Minibinder variants against futalosine hydrolase

The target is futalosine hydrolase from the FCB group.

Target sequence: MNVLIVSATTQEVQTDYPHLVTGVGMVATAIAVSKLLTEKHYDLVVNAGIAGSFNRSIPIGSVVEVVQDQFSEIGAQDGSQFLSPIEMGLDVTTVVEMSAKTNLPTVRGITVNTVHGDDKAISQIVHRLNPQVESMEGAACMLACQHAGVPCLQLRAISNYVEKRNKSNWDIPLAIQNLNKELTKFLAEL

Starting binder sequence: GEERRRRLLERFRALVEELRPLAERMAASGNPTDAQIDRAHEIIIAAYDAYDEGHPDATPEQKAEFERLYDELAELVYLVQALEQAQ

A model of the two together, with the target as the first chain:
């Protein structure tokens, strides 16, 4: 089985498997993953990284599998309202789904260019989409894989809660440690 | 001026005080209606707007009251969101 590991940064993943480091963000991720998948054959892509949690029941340090992700920012503002592409009459893929591949808790994610840090904006996105986690790459990696016909597993370790920016409550080292523990476990079972 | 600062604080307080019994009714039912969820969201957004408008220019005493009410708002927001996610 040919497995590709994808992460935004070198620091998030330590692995002996083929490893693509895309850079941060959905544009860099979509470009790098799509390009590599046209050049080489893989049976599985594992997108591994950290994420923010909207829900205290999904605590810092936990590792989850993201089975649905979406481009929450694609649409239009109309005063206080957000109009989805469907409401605008546009045919745009904004939601990507993959079947669960682990026994980890499964969650729904959003993928953003700007991580949330404003209480009003957070309340708006929770009300509109009811997301559980937030990353800057997840939907882009999943979409690139879907376009190439390659299964994608998205693993996210929670480094912070999505809230007004409060870095004293972040625990990136713990998230990375637990991410790599679960990633190693998954790969050993293949 | 001072009259404007007082009105902005009173508006924020009134919104938090309106949200509290609504959130409590939603929690008691265990299955809040769409209308209750939408109304709670409207109040939450208005409360954040009132805080953002009034807090920066408030006196130190008024800022303390804004911040006390904001802590309650945060608790109510978490409750409403948890009830919404349980749908």
């Amino acid at each position: 089985m040919n497995v590709l590991i994808v992460s935004a940064t070198t620091q998030e993943v330590q692995t002996d498997y083929p490893h693509l480091v895309t850079g941060v963000g959905m544009v860099a991720t979509a470009i790098a993953v799509s390009k590599l998948l046209t050049e080489k054959h893989y049976d599985l892509v594992v997108n591994a990284g950290i994420a923010g949690s909207f829900n205290r029941s999904i605590p810092i340090g936990s590792v989850v599998e993201v089975v649905q992700d979406q481009f929450s920012e694609i649409g239009a503002q109309d005063g206080s309202q957000f109009l989805s592409p469907i409401e605008m009459g546009l045919d745009v893929t904004t939601v990507v789904e993959m079947s669960a591949k682990t026994n980890l808790p499964t969650v729904r994610g959003i993928t953003v260019n700007t991580v949330h840090g404003d209480d009003k904006a957070i309340s708006q996105i929770v009300h509109r989409l009811n997301p559980q986690v937030e990353s800057m790459e997840g939907a882009a990696c999943m979409l690139a894989c879907q376009h190439a016909g390659v299964p994608c597993l998205q693993l996210r370790a929670i480094s912070n809660y999505v809230e007004k920016r409060n870095k004293s409550n972040w625990d990136i080292p713990l998230a990375i440690q637990n991410l790599n523990k679960e990633l190693t476990k998954f790969l050993a079972e293949l | 001026g001072e009259e404007r600062r007082r009105r902005l604080l009173e508006r924020f307080r009134a919104l938090v005080e309106e949200l509290r019994p609504l959130a409590e009714r939603m929690a008691a039912s265990g299955n809040p209606t769409d209308a209750q969820i939408d109304r709670a969201h409207e109040i939450i957004i208005a409360a954040y707007d009132a805080y953002d408008e009034g807090h920066p220019d408030a006196t130190p005493e008024q800022k303390a009251e804004f911040e006390r009410l904001y802590d309650e708002l945060a608790e109510l927001v978490y409750l409403v969101q948890a009830l919404e996610q349980a749908q």

All structures and binding outcomes here are computed predictions, not laboratory measurements.

1. The first mutant carries Q85->D in the binder's third helix, and it underperforms the starting design in silico by a wide margin. Q85 hydrogen-bonds to the target's loop residues N55 and N130 and rests against N130. With aspartate there, the binder cannot be placed reliably on the target. Aspartate is shorter, negatively charged and unable to donate a side-chain hydrogen bond, so it may be a poor partner for these loops. The starting design remains the reference, the best design so far and the one on which the next mutant is built.

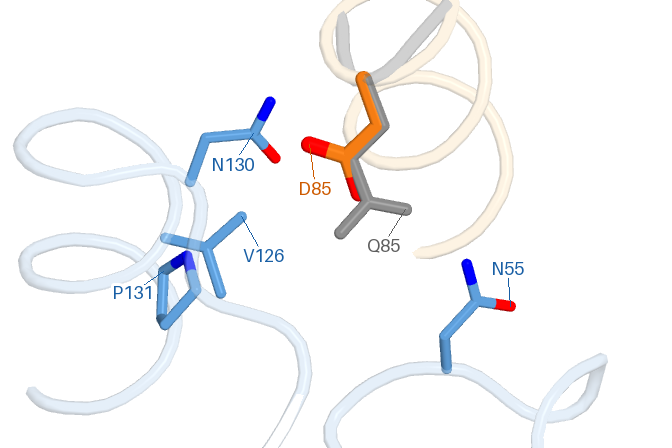
Q85->D overlaid on the reference pose, with the old side chain in gray, the new one in orange and target residues N55, V126, N130 and P131 in blue. These views use one predicted model apiece and draw its polar contacts as dashes; some don't hold up in repeat predictions, and the text doesn't count them.

2. H41->Q in helix 2 is paired with Y70->F in helix 3, and predicted affinity is much lower. In the reference, binder H41 lies against target Q124 and H127, while binder Y70 hydrogen-bonds to target D119. Phenylalanine lacks the hydroxyl for that bond, and glutamine gives up histidine's flat ring. The mutant has no dependable modelled pose, and either swap or both could be responsible. Neither is kept.

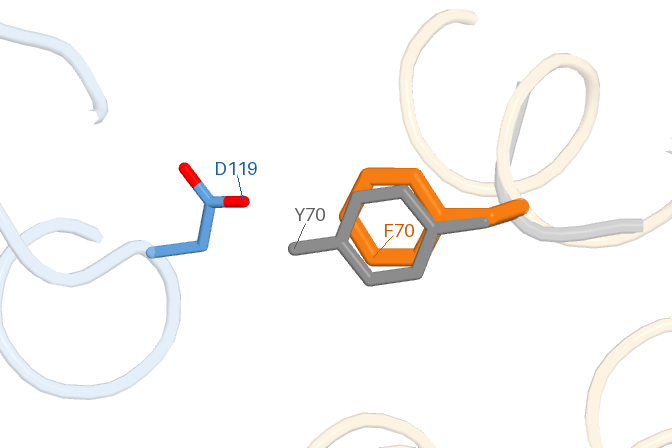
Y70->F overlaid on the reference pose, beside target D119.

3. With E84->R in helix 3, the mutant strongly outperforms the reference in silico. The glutamate touches target H127 and hydrogen-bonds to it. Arginine hydrogen-bonds to the backbone of target V126 and H127 and lies along H127 and N130, while the binder's neighbouring Q85 gains packing against target N55. A likely explanation is that a long side chain rich in donors can reach backbone carbonyls near the end of the target helix, to which glutamate cannot donate. This mutant becomes the reference.

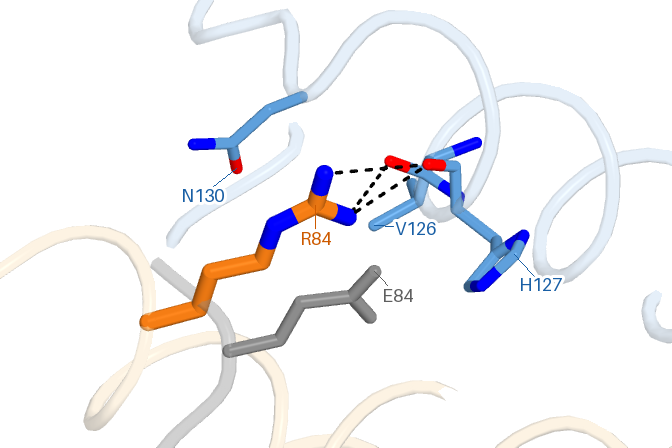
E84->R with target residues V126, H127 and N130.

4. The swap Q81->A in helix 3 leaves predicted affinity about the same. Glutamine sits against target V126, whereas alanine only grazes it. The polar side chain therefore seems to gain little from its contact with this hydrophobic residue. The reference keeps Q81.

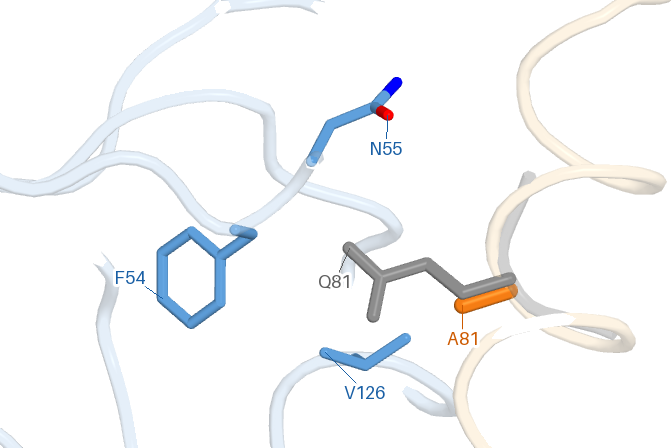
Q81->A with target residues F54, N55 and V126.

5. A mutant with Y48->F in helix 2 performs about level with the reference in silico. Both rings lie against target D119 and K120, although elsewhere binder Q85 loses its packing against target N55. In this background the ring appears sufficient and the hydroxyl dispensable. The swap is not carried forward.

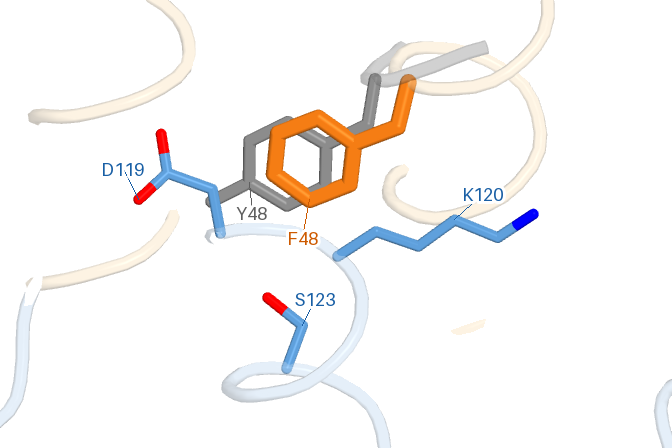
Y48->F with target residues D119, K120 and S123.

6. Combining D49->P in helix 2 with Q85->I in helix 3 gives far lower predicted affinity. In the reference, binder D49 forms a salt bridge with target K120, and binder Q85 hydrogen-bonds to the target's N55, N130 and P131 backbone. Neither new side chain can make those interactions, and proline may also distort its helix. The mutant's placement is uncertain and the two effects cannot be separated. The reference is unchanged.

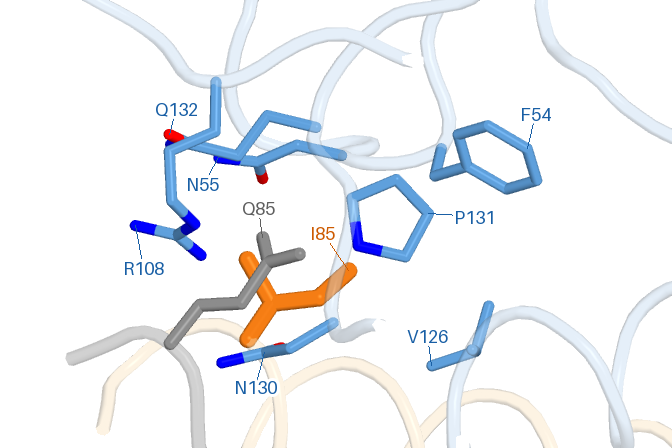
Q85->I among target residues including N55, N130, P131 and Q132.

7. The R84->Q mutant underperforms the reference in silico. Like arginine, glutamine hydrogen-bonds to the backbone of target V126 and H127 and touches N130, but it no longer packs against H127. New hydrogen bonds, from its own backbone to target N130 and from binder H41 to target H127, do not make up the difference. This suggests that arginine's length or charge contributes something beyond hydrogen bonding. R84 stays.

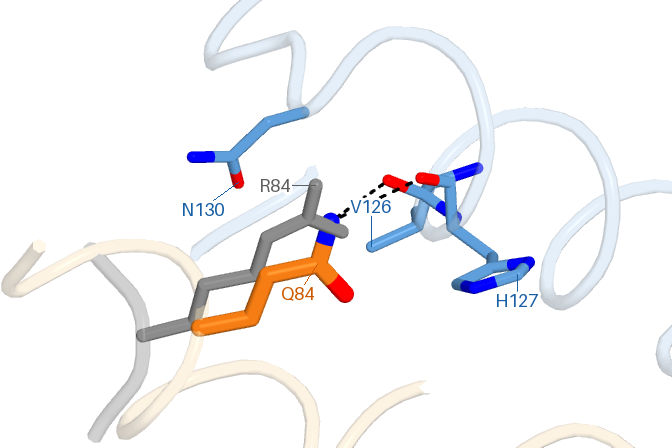
R84->Q with target residues V126, H127 and N130.

8. After I45->F in helix 2, predicted affinity is sharply lower. Isoleucine nestles against target K120, and with phenylalanine no convincing complex emerges. The larger, rigid ring probably does not fit where the binder's helix meets the target's, although no trustworthy structure confirms a clash. The reference retains I45.

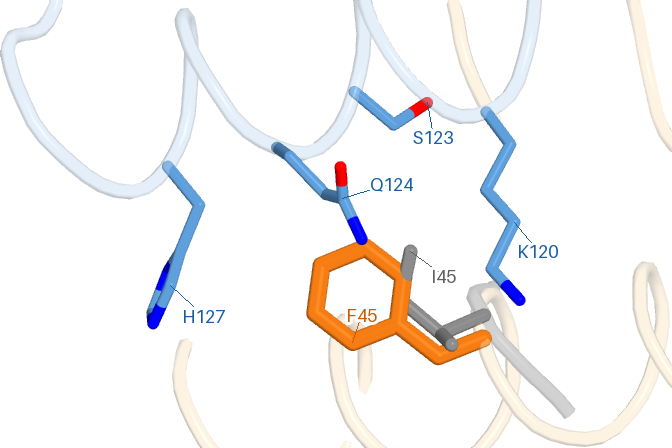
I45->F with target residues K120, S123, Q124 and H127.

9. The single swap D49->A yields a mutant that heavily underperforms in silico. Aspartate pairs with the positive charge of target K120, while alanine makes no lasting contact with the target. Because nothing else is changed, and alanine generally suits a helix, the lost salt bridge is the most plausible cause. D49 is kept.

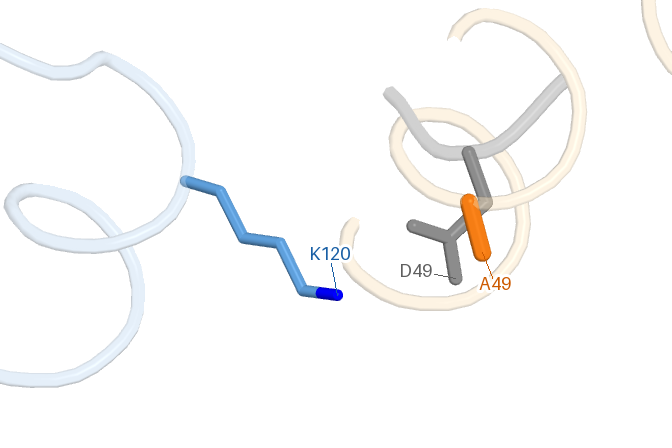
D49->A beside target K120.

10. H41->Y and Y48->D, both in helix 2, together make predicted affinity much lower. The reference sets binder H41 against target Q124 and H127, and binder Y48 against target D119 and K120. The mutant does not settle into a reliable arrangement. Aspartate at 48 removes the ring and brings a negative charge near D119, and tyrosine at 41 may be too bulky, but neither explanation is tested alone. Both swaps are dropped.

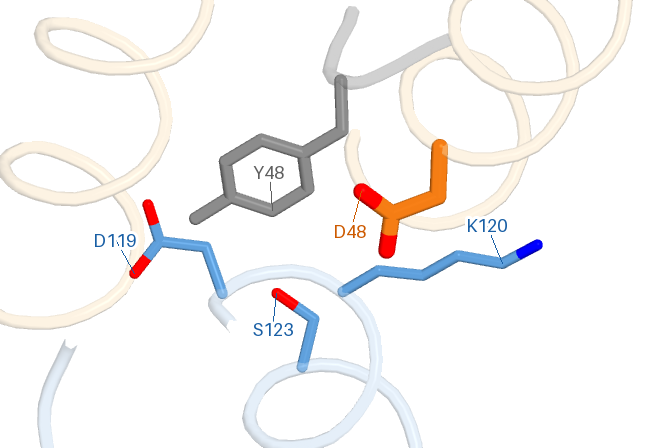
Y48->D with target residues D119, K120 and S123.

11. This mutant joins Q81->K and Q85->I in helix 3, and it underperforms the reference in silico by a large amount. Binder Q81 had contacted target V126, and Q85 had hydrogen-bonded to the target loops. The new pose is too uncertain for its contacts to be read. Isoleucine cannot replace those side-chain bonds, and lysine would put a charge beside a hydrophobic residue. Both mutants containing I85 fare poorly, but each has a second swap, so the blame remains unassigned. The reference stands.

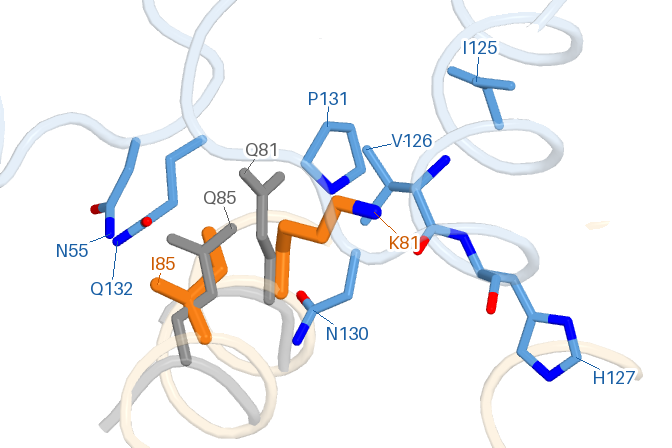
Q81->K and Q85->I overlaid on the reference pose, with target residues including N55, V126, N130 and P131.

12. With Q85->S, predicted affinity is essentially unchanged. Serine keeps a hydrogen bond to target N55 while giving up those to N130 and the P131 backbone. Glutamine's full reach thus seems unnecessary, and the trouble with aspartate in the first mutant more likely comes from its charge or lack of a donor than from its length. Q85 remains in the reference.

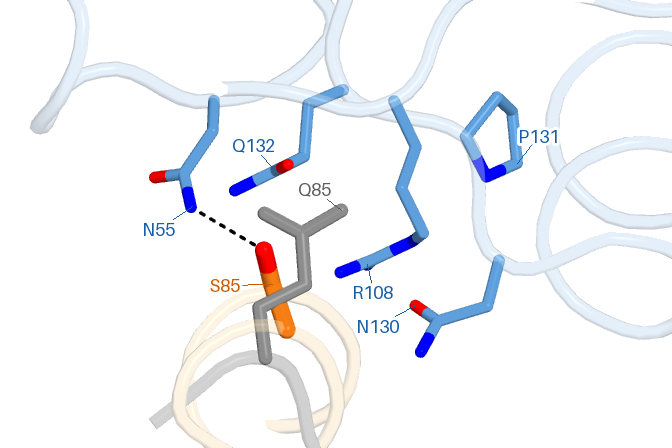
Q85->S with target residues N55, R108, N130, P131 and Q132.

13. Carrying I37->L in helix 2 and Q81->M in helix 3, the next mutant outperforms the reference in silico. Binder residue 37 only brushes target H127 before and after, and methionine contacts target V126 as glutamine did. Nearby, binder R84 trades its hydrogen bond to the V126 backbone for packing against that residue, and its own backbone bonds to target N130. Binder Q85 shifts a hydrogen bond from the backbone of target P131 to that of F54. A nonpolar partner for V126 may be what helps, but neither swap is isolated. Both enter the new reference.

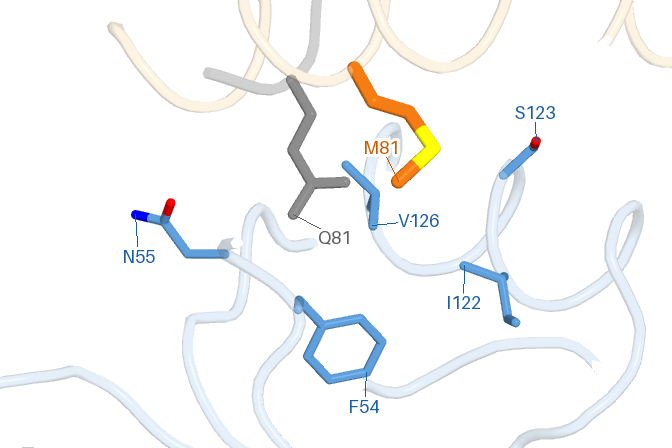
Q81->M with target residues F54, N55, I122, S123 and V126.

14. When D49->Q in helix 2 accompanies V77->H in helix 3, predicted affinity is far lower. Neutral glutamine cannot preserve the salt bridge to target K120. Binder V77 has only a glancing contact with target S123, and histidine adds bulk and polarity there. No well-defined complex is predicted. The result for D49->A suggests that losing the charge could be enough, which leaves the effect of H77 unknown. Neither swap is adopted.

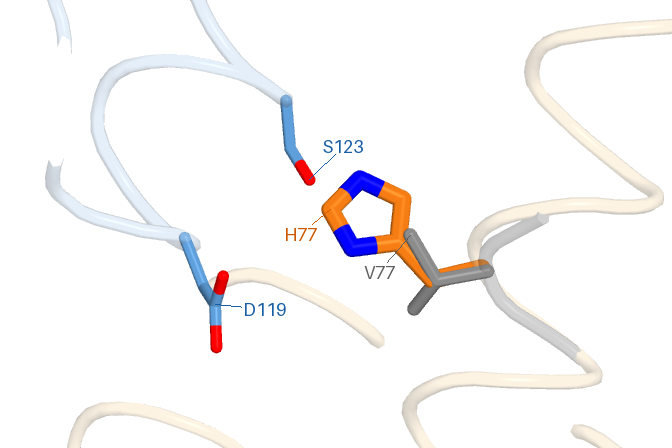
V77->H overlaid on the reference pose, with target residues D119 and S123.

15. The mutant with A74->L and M81->V, both in helix 3, greatly outperforms the reference in silico. Alanine at 74 has no consistent target contact, whereas leucine reaches target D119, and valine at 81 keeps the contact with target V126. Binder Y48 gains packing and a hydrogen bond with target S123, and binder Y78 gains a hydrogen bond to target R56. Some packing is lost, between binder I45 and target Q124 and between binder R84 and target V126 and H127. A larger side chain at 74 and a smaller one at 81 may let the helices seat differently, though their separate contributions are unknown. Both are kept.

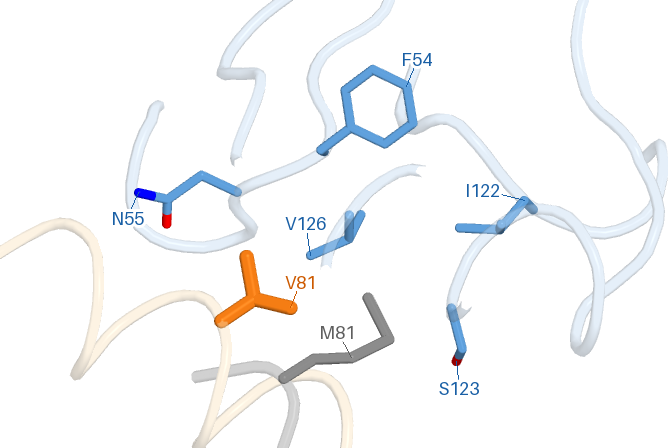
M81->V with target residues F54, N55, I122, S123 and V126.

Mutant 15 is the best design overall, with a confidently modelled interface and much higher predicted affinity than the start. It differs from the starting binder by I37->L, A74->L, Q81->V and E84->R.

Final binder sequence: GEERRRRLLERFRALVEELRPLAERMAASGNPTDAQLDRAHEIIIAAYDAYDEGHPDATPEQKAEFERLYDELLELVYLVVALRQAQ

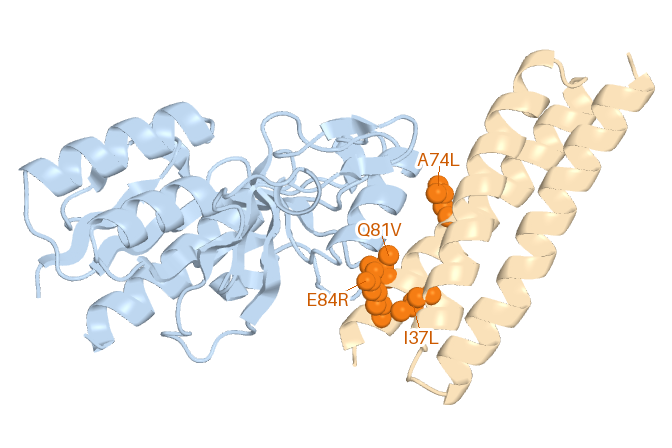
The final complex, with the target in pale blue, the binder in pale orange and the side chains that differ from the start as orange spheres.

On binder helix 2, the predictions favor a negative charge at 49 to pair with target K120, a compact hydrophobic residue such as isoleucine at 45, and an aromatic ring at 48 against target D119 and K120. Phenylalanine serves at 48 in an earlier background, but the final tyrosine also bonds to target S123. Binder D38 and H41 meet target H127, and Y70 on helix 3 bonds to target D119, though none of these is tested alone.

On helix 3, the predictions favor arginine at 84 for the target's V126, H127 and N130, and a neutral polar residue, glutamine or serine, at 85 beside target N55. Leucine at 74 and valine at 81 are favored as a pair, in a pose where binder Y78 bonds to target R56. The predictions argue most directly against removing the charge at 49, or placing phenylalanine at 45, aspartate at 85 or glutamate at 84, with a smaller penalty for glutamine at 84. Proline at 49, aspartate at 48 and isoleucine at 85 also look risky, but that evidence comes only from paired swaps.